# Mutating a nanobody against a Myxococcus tetratricopeptide repeat protein

The target was a tetratricopeptide repeat protein from Myxococcus: MSHTESLRLEADRKFEEGDFAGAREAYRSCLLESAPTPGALGNLSIAEDWDRLEFRIELSKRHPDSKEVRLALAHAYLNAQRPPQAVALLDELIGAETESARRIPLLLVRLRAALAARNFDIAAVDFVELWMAGAHIPPARRFRKGMLREVSGVVDPGVETMLRALESQLTSEASLLEFIAAKRGQLRALADLA

The starting binder was this nanobody, numbered sequentially along its chain: QVQLVESGGGSVQAGGSLRLSCAASGNIFYFEALGWFRQAPGKEREGVAALMIHKGKRYYADSVKGRFTVSLDNAKNTVYLQMNSLKPEDTALYYCAAADFVREDLVLSPDEYDYWGQGTQVTVSA

In silico complex, binder last:
């Protein structure tokens, strides 16, 4: 039994026993010494106290090519109330993703990060792309309803009004494509002015 | 397509333990929530346990708190439900489910989940 396999088994055992402090230490050792897995990252998130950004930063330095570690770091920035840093990481992850279906979970996180950062231009673009993708995810109405609930707590009435008007106006593929083109043009114009 | 396959069900005496496994075909790290649900004959499907991976939070129905634990396998694309101190009332068909998008206060609601397994039977005898 390898050292890393022994650490993994110990971490899982402590986690199942409810020894979360011990599980946290064992998962951290496992993740530093071997290729990170979704399960180890997920169980560590459960076992940790709030605001453990420092370890996620260390982990990203150890595994610079791991998409899972970078996504975990983006979430850690959001949990630490640092949404612009989460947006920056998600820009890289989304830019590297070539398959539309694999973009959806990344866009959901960037939408949340953009809303939290009050970057409403990115939020609008991500919302529209997710809305279009939702037409192909059964059941599409549930996915879109969840998106509206995600933004309902934002205190900016202009964003909520825009998103609700978007729902009522985007009744065909053609109108949706036209809306996206207009919004991307607005974002480009804003970036050029800055 | 996302496929979820449950295993580990069976018959056990009251007070016993079972561990259910749910193997996923996709990368579970990209789901917002993973959950375990159950349905006894003639009853509505109900939430048992769930986790929101990136929030690091676990949720349990009141009837199973302290007895059941949801977790992830760190080497496999697998979700577990450890069930201890089983009671005859825990007898049901158990389902694994995943959601791309879920509201935290509804994380135990079956209506919030998009992907479902076929279920595995758990029978607890007196």
């Amino acid at each position: 039994m390898s050292h890393t396999e022994s650490l993994r088994l110990e971490a899982d055992r402590k986690f199942e026993e409810g020894d979360f402090a011990g599980a946290r230490e064992a998962y951290r050792s496992c993740l530093l010494e071997s290729a990170p897995t979704p399960g180890a990252l997920g169980n560590l998130s459960i076992a940790e106290d709030w605001d453990r950004l420092e370890f996620r930063i260390e982990l990203s330095k150890r595994h610079p090519d791991s998409k899972e570690v970078r996504l975990a770091l983006a979430h850690a920035y959001l949990n630490a109330q640092r949404p612009p840093q989460a947006v920056a990481l998600l820009d890289e992850l989304i830019g590297a993703e070539t398959e539309s279906a694999r973009r959806i979970p990344l866009l959901l996180v960037r939408l949340r990060a953009a809303l939290a950062a009050r970057n409403f231009d990115i939020a609008a673009v991500d919302f529209v792309e997710l809305w279009m993708a939702g037409a192909h995810i059964p059941p599409a109405r549930r996915f879109r309803k969840g998106m509206l609930r995600e933004v309902s707590g934002v205190v900016d009435p202009g964003v909520e009004t825009m998103l609700r008007a978007l729902e009522s106006q985007l009744t065909s593929e053609a109108s949706l494509l036209e809306f996206i083109a207009a919004k991307r043009g607005q974002l480009r114009a804003l970036a050029d002015l800055a | 397509q996302v496929q979820l396959v449950e295993s580990g069900g069976g018959s056990v005496q009251a007070g016993g333990s079972l561990r259910l496994s749910c193997a996923a075909s996709g990368n579970i790290f990209y789901f917002e929530a993973l959950g375990w649900f159950r349905q006894a004959p003639g009853k509505e499907r109900e939430g048992v346990a769930a986790l929101m991976i990136h929030k690091g939070k676990r949720y349990y129905a009141d009837s199973v708190k302290g007895r059941f634990t949801v977790s992830l396998d760190n080497a496999k694309n697998t979700v577990y439900l450890q069930m201890n101190s089983l009671k005859p009332e825990d007898t049901a068909l158990y389902y694994c489910a995943a959601a791309d998008f879920v509201r935290e206060d509804l994380v135990l609601s079956p209506d919030e989940y998009d992907y479902w397994g076929q279920g595995t039977q758990v029978t607890v005898s007196a």

All structures and binding effects described here were computed rather than measured.

## Step 1: Gly56Asp and Asp111Asn

With Gly56Asp and Asp111Asn, the binder was predicted to form its complex far less readily. Gly56 in CDR2 had grazed target Ser45 and Ile46, while Asp111 in CDR3 had a backbone hydrogen bond with target Arg142. The variant had no reliable pose, but a carboxylate may be hard to accommodate against a helix where only glycine had sat. The starting design remained the current lead.

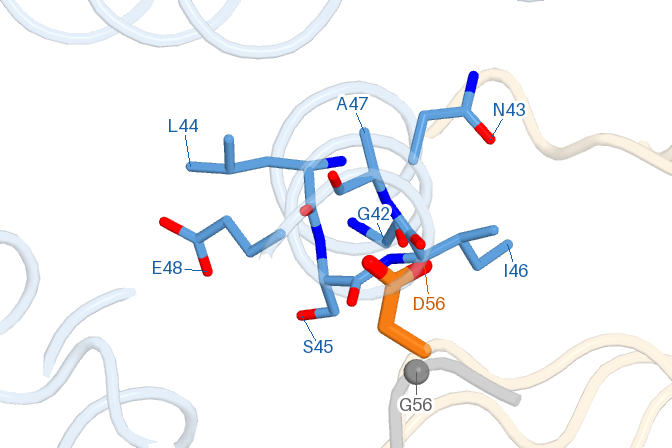
Gly56Asp, overlaid on the earlier pose near target Ser45, Ile46 and Glu48, with the old residue gray, the new one orange and the target blue. Only one of the repeated predictions is pictured each time, with dashes for its possible hydrogen bonds; a bond that most other predictions lack is treated as absent in the text.

## Step 2: Tyr30Ile and His54Leu

Placed in the current lead, Tyr30Ile and His54Leu seemed highly unfavorable to predicted binding. Tyr30 in CDR1 had rested against target Leu71, Pro105 and Leu106. His54 in CDR2 had met target His75 and shared a backbone hydrogen bond with target Asn79. Branched aliphatic side chains may replace those flat rings poorly, although the variant could not be placed well enough to tell. Neither mutation was kept.

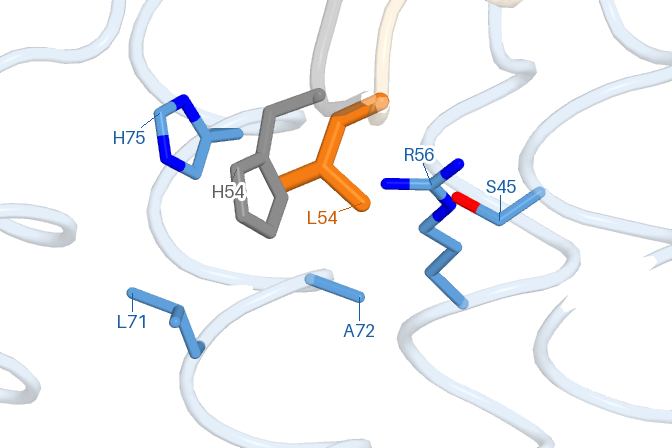
His54Leu beside target Leu71, Ala72 and His75.

## Step 3: Ile28Leu and Tyr30Arg

After Ile28Leu and Tyr30Arg, the binder was expected to bind more loosely, and the pair was dropped. Ile28 in CDR1 had only brushed target Pro38. The new pose was uncertain, but Tyr30Arg looked the likelier culprit, since it offered a charged group to the target's nonpolar patch of Leu71, Pro105 and Leu106.

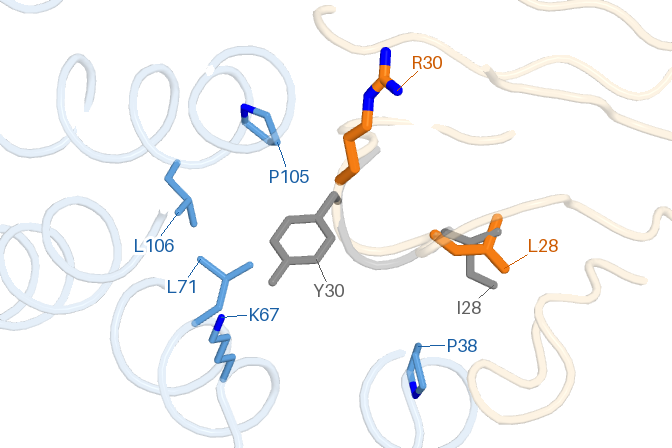
Tyr30Arg and Ile28Leu, overlaid on the earlier pose, with target Pro38, Leu71, Pro105 and Leu106.

## Step 4: Arg58Phe and Phe101Glu

When it came to Arg58Phe and Phe101Glu, modelled binding got worse. Arg58 in CDR2 had lain against target Phe20 and Ile46, and Phe101 in CDR3 against target Leu108, Gly146, Met147 and Glu150. No dependable pose emerged, but glutamate would plausibly lose the ring's nonpolar packing and repel Glu150. The current lead stood.

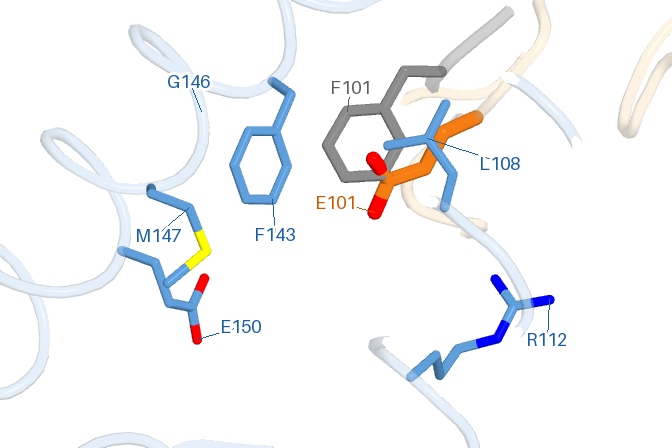
Phe101Glu among target Leu108, Arg112, Met147 and Glu150.

## Step 5: Phe29His and Gly56Glu

The next mutations were Phe29His and Gly56Glu: predicted binding worsened sharply. Phe29 in CDR1 had occupied a largely nonpolar pocket between target helices, lined by Pro38, Leu41, Glu68, Leu71 and Ala72. A smaller, more polar histidine might fill it poorly, and binder position 56 had again received an acid. With no trustworthy pose, either could have been responsible, and both were discarded.

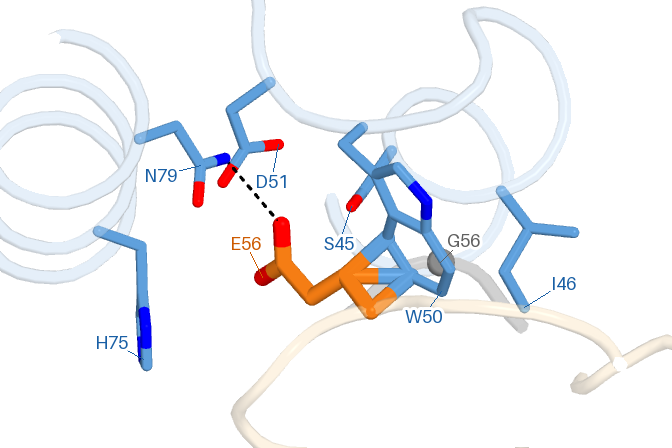
Gly56Glu near target Ser45, Ile46, Trp50 and Asp51.

## Step 6: Phe29Gly and His54Leu

Once the binder carried Phe29Gly and His54Leu, its complex was expected to form much less readily. Glycine removed the ring that had sat between target Pro38, Leu41 and Leu71, while leucine replaced the imidazole next to target His75. Lost packing in both loops was a reasonable explanation, though the binding mode was unresolved. The current lead was unchanged.

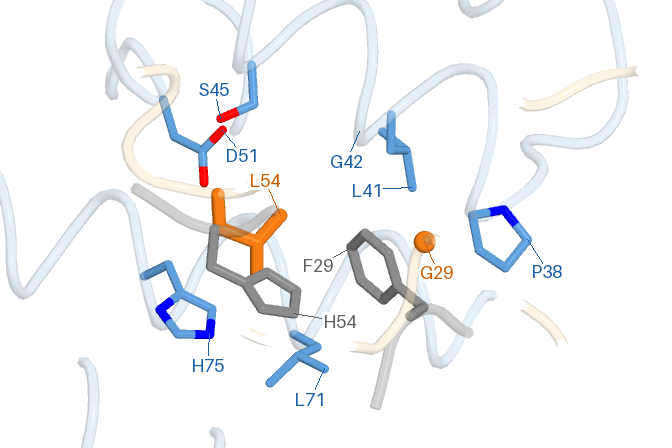
Phe29Gly and His54Leu with target Pro38, Leu41, Leu71 and His75.

## Step 7: Tyr30Leu and Arg58Asn

Tyr30Leu and Arg58Asn appeared strongly unfavorable to computed binding and were not retained. The variant found no convincing placement. Leucine preserved hydrophobicity but may not have spanned target Leu71, Pro105 and Leu106 as tyrosine had. Likewise, asparagine probably lacked the reach that let arginine lie along target Phe20 and Ile46.

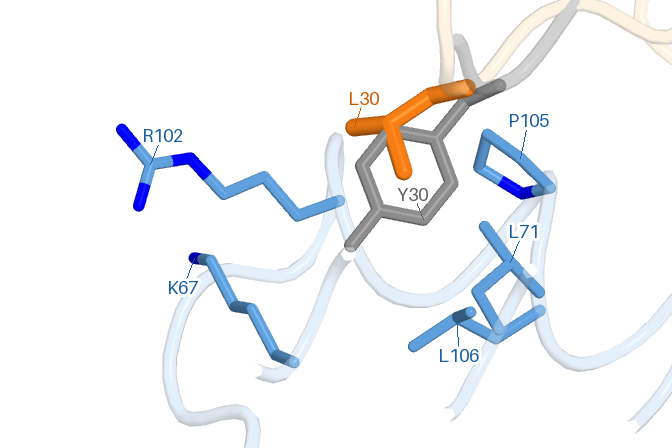
Tyr30Leu beside target Leu71, Arg102, Pro105 and Leu106.

## Step 8: Phe29His and Gly56His

After Phe29His and Gly56His, the binder was predicted to bind far more loosely, so the current lead stayed. Its new contacts could not be assigned. This time binder position 56 carried no acid, so negative charge there could not explain the loss. Histidine may have suited the pocket at target Leu41 and Leu71 poorly, or any side chain replacing Gly56 may have crowded target Ser45 and Ile46.

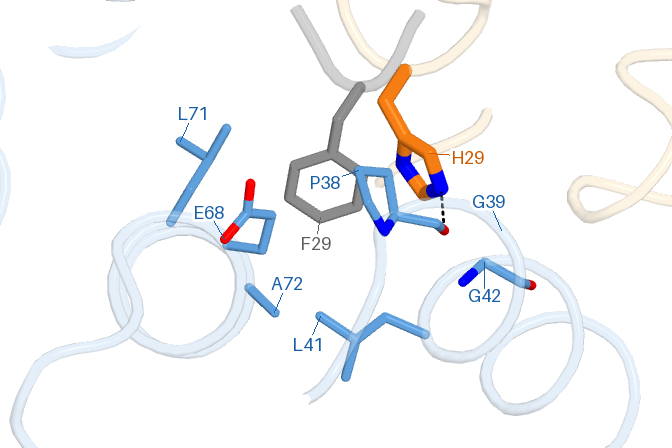
Phe29His among target Pro38, Leu41, Glu68, Leu71 and Ala72.

## Step 9: Tyr30Thr and Arg103Lys

As for Tyr30Thr and Arg103Lys, modelled binding got much worse, and neither was carried forward. Arg103 in CDR3 had pressed against target Arg149 despite their like charges, a mismatch lysine would not remove. The pose was undetermined, but a short, polar threonine seemed unlikely to cover the target's Leu71, Pro105 and Leu106.

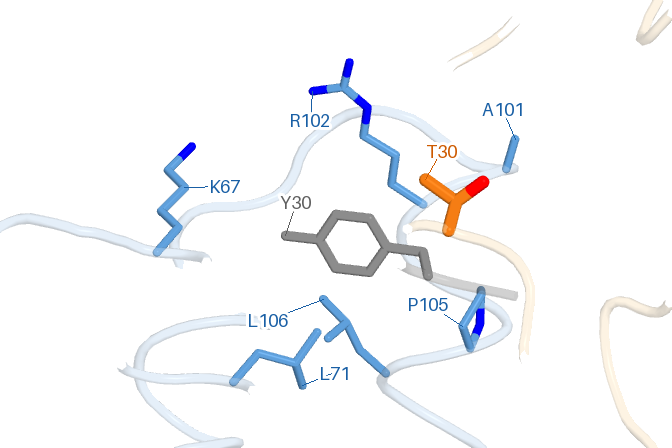
Tyr30Thr near target Lys67, Leu71, Pro105 and Leu106.

## Step 10: Asp100Tyr and Tyr113Met

Here the mutations were Asp100Tyr and Tyr113Met, both in CDR3: predicted binding improved. Asp100 had only skimmed target Leu108 and Phe143, whereas Tyr100 settled against target Pro105 and Pro139. Binder residue 113 made only glancing contact with target Arg142 before and after.

Nearby, binder Phe101 gave up target Gly146 and gained packing and a backbone hydrogen bond with target Arg142. Binder Arg103 left target Arg149 for a salt bridge with target Glu150. Aromatic rings pack well against prolines, so Tyr100 was the more plausible contributor, though it was not tested alone. This variant became the current lead.

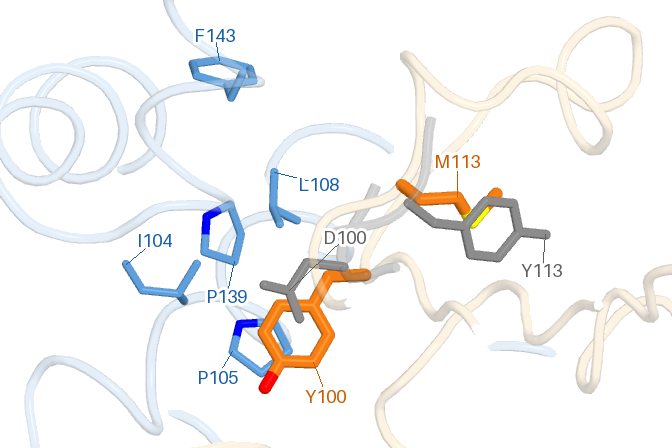
Asp100Tyr and Tyr113Met with target Pro105, Leu108, Pro139 and Phe143.

## Step 11: Tyr30His and Asp114Leu

With Tyr30His and Asp114Leu, the complex was computed to form far less readily. His30 kept target Leu71 and Pro105 but lost Leu106. Asp114 in CDR3 had touched target Pro139 and formed a salt bridge with Arg142, whereas Leu114 lay against target His136, Ile137 and Pro138. The pose shifted, and binder Asn27 lost its hydrogen bond to target Glu68. The new packing apparently did not repay these losses, and the pair was set aside.

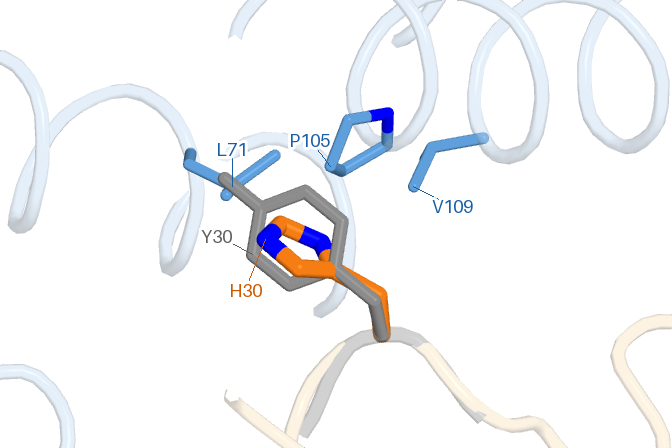
Tyr30His, with the old binder overlaid on the new pose, beside target Leu71, Pro105 and Val109.

## Step 12: Lys55Asp and Phe101Leu

In the current lead, Lys55Asp and Phe101Leu seemed unfavorable to predicted binding. Lys55 in CDR2 had grazed target Asn79, while Asp55 made no lasting contact. Leu101 kept target Leu108 and the backbone hydrogen bond with Arg142, but traded packing against target Arg142 and Phe143 for Arg112 and Glu150. The binder shifted, again separating its Asn27 from target Glu68. The aromatic ring may have seated CDR3 better, and neither mutation was kept.

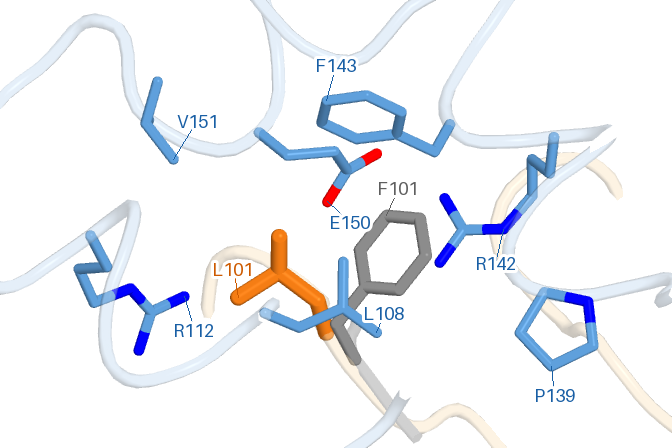
Phe101Leu among target Leu108, Arg112, Arg142, Phe143 and Glu150.

## Step 13: Phe101Lys and Asp114Leu

After Phe101Lys and Asp114Leu, the binder was expected to bind much more loosely. Together they removed the ring against target Leu108, Arg142 and Phe143, and Asp114's salt bridge to that same arginine. Lysine might also have been repelled by the target's nearby arginines, though there was no reliable pose to show it. The current lead stood.

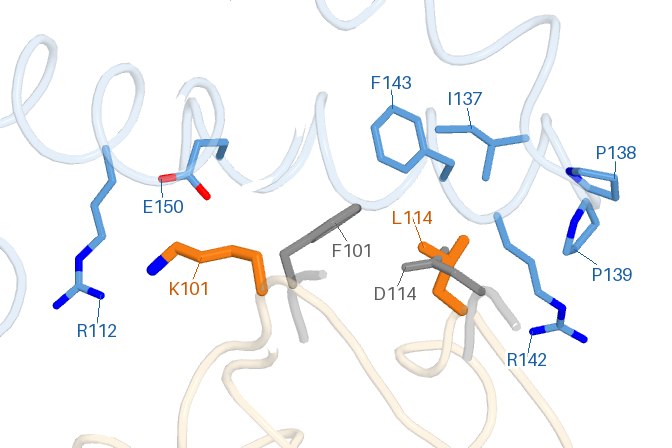
Phe101Lys and Asp114Leu with target Arg112, Pro139, Arg142 and Phe143.

## Step 14: Tyr30Ile and Tyr100Phe

When it came to Tyr30Ile and Tyr100Phe, computed binding got far worse, and both were dropped. The two tyrosines had shared target Pro105, with Tyr100 also reaching target Pro139. The variant could not be placed with confidence. Losing the ring at binder position 30 looked more damaging than losing a hydroxyl at 100, but the effects could not be separated.

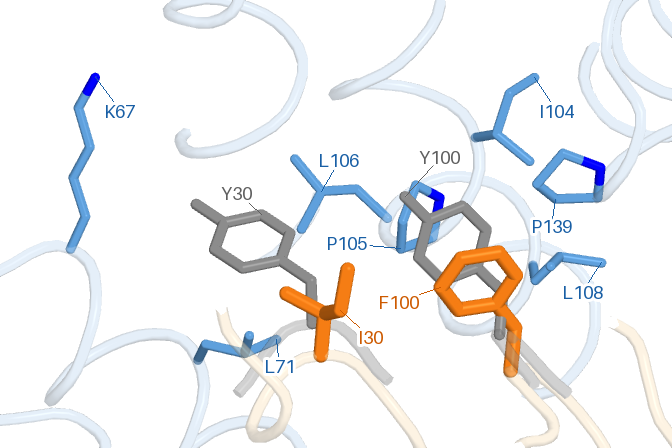
Tyr100Phe and Tyr30Ile around target Leu71, Pro105, Leu106 and Pro139.

## Step 15: Phe29Tyr and Glu112Lys

This step concerned Phe29Tyr and Glu112Lys: modelled binding improved. Tyr29 kept target Pro38, Leu41, Glu68 and Ala72 and recovered Leu71, which Phe29 no longer packed against in the current lead. In CDR3, Lys112 exchanged glutamate's salt bridges with target Arg142 and Arg149 for one with Glu150, preserving the backbone hydrogen bond to Arg142.

Binder Arg103 lost its own bridge to target Glu150, while binder Ile53 gained target Gly42 and binder Phe101 gained target Met147 and Val151. Fuller packing may explain the benefit, and both mutations entered the current lead.

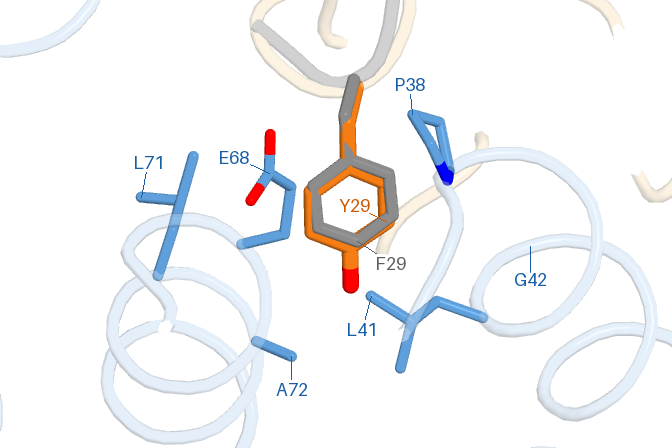
Phe29Tyr among target Pro38, Leu41, Glu68, Leu71 and Ala72.

## Step 16: Lys57Ile and Lys112Glu

With Lys57Ile and the reversion Lys112Glu, the complex was predicted to form more readily, and this variant became the current lead. Glu112 regained its salt bridge with target Arg142 in place of lysine's with target Glu150, and binder Phe101 lost target Met147 and Val151. Residue 57 in CDR2 had no persistent target contact as either lysine or isoleucine.

The contacts did not clearly explain the gain. Since opposite swaps at binder position 112 had each accompanied an improvement, the partner mutations may have mattered more than that charge.

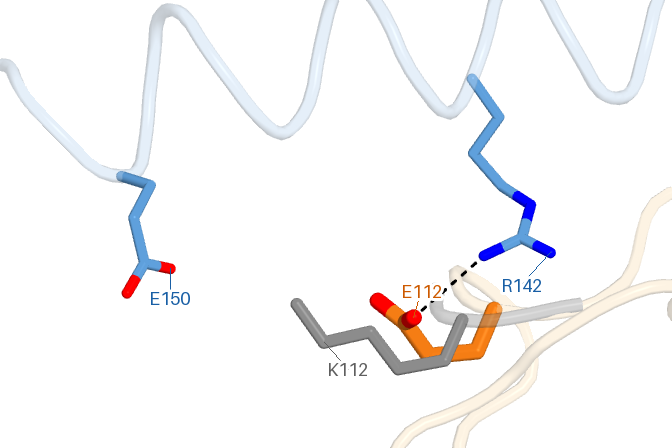
Lys112Glu with target Arg142 and Glu150.

## Step 17: Tyr29Gly and Asp111Ser

Tyr29Gly and Asp111Ser appeared highly unfavorable to predicted binding and were not adopted. Gly29 merely brushed target Pro38 and Leu71, vacating the pocket that tyrosine had filled. Binder Asn27 lost its hydrogen bond to target Glu68, binder His54 its packing against target Leu71, and binder Lys55 its backbone hydrogen bond with target Arg52. Binder residue 111 only grazed target Arg142 either way, so the missing ring was the likelier cause.

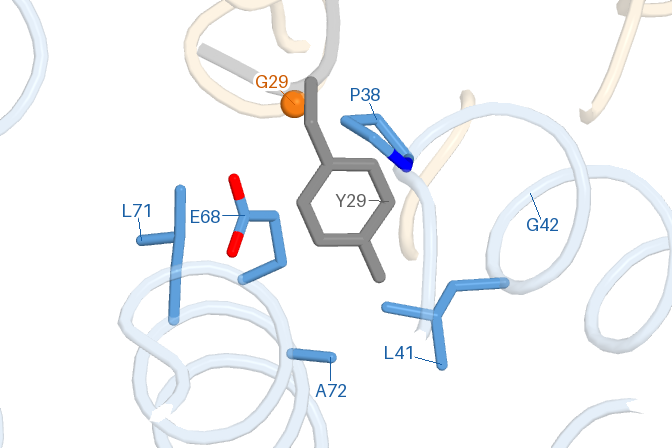
Tyr29Gly beside target Pro38, Leu41, Glu68 and Leu71.

## What the predictions favor

The best design came from step 16 and carried Phe29Tyr, Lys57Ile, Asp100Tyr and Tyr113Met. It was predicted to bind far better than the starting nanobody.

Its sequence was: QVQLVESGGGSVQAGGSLRLSCAASGNIYYFEALGWFRQAPGKEREGVAALMIHKGIRYYADSVKGRFTVSLDNAKNTVYLQMNSLKPEDTALYYCAAAYFVREDLVLSPDEMDYWGQGTQVTVSA

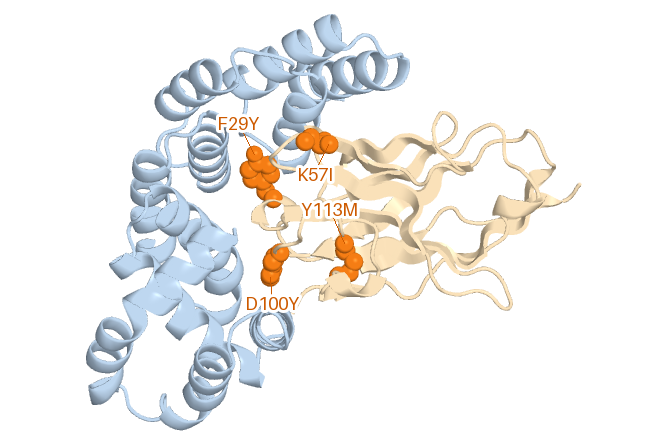
The final complex, with the target pale blue, the binder pale orange and the side chains that differ from the start as orange spheres.

The predictions favored aromatic side chains against the target's nonpolar helical surfaces. In CDR1, Tyr29 filled the pocket around target Leu41 and Leu71, and Tyr30 covered target Leu71 and Pro105. In CDR3, Tyr100 lay on target Pro105 and Pro139, and Phe101 met target Leu108, Arg142 and Phe143.

Around these rings, the favored design paired binder Glu32 with target Arg112, and binder Glu112 and Asp114 with target Arg142, although position 112 also accepted lysine. Binder Asn27 hydrogen-bonded to target Glu68, and framework residues Arg19, Ser71, Leu72 and Asn74 engaged the target's N-terminal helices, but none of these was varied.

The predictions argued most consistently against replacing Tyr30 or Phe101, or putting glycine or histidine at binder position 29. They also disfavored variants that added a side chain at Gly56 or replaced His54, Arg58, Asp111 or Asp114. Because the mutations came in pairs, each of these preferences remains an inference.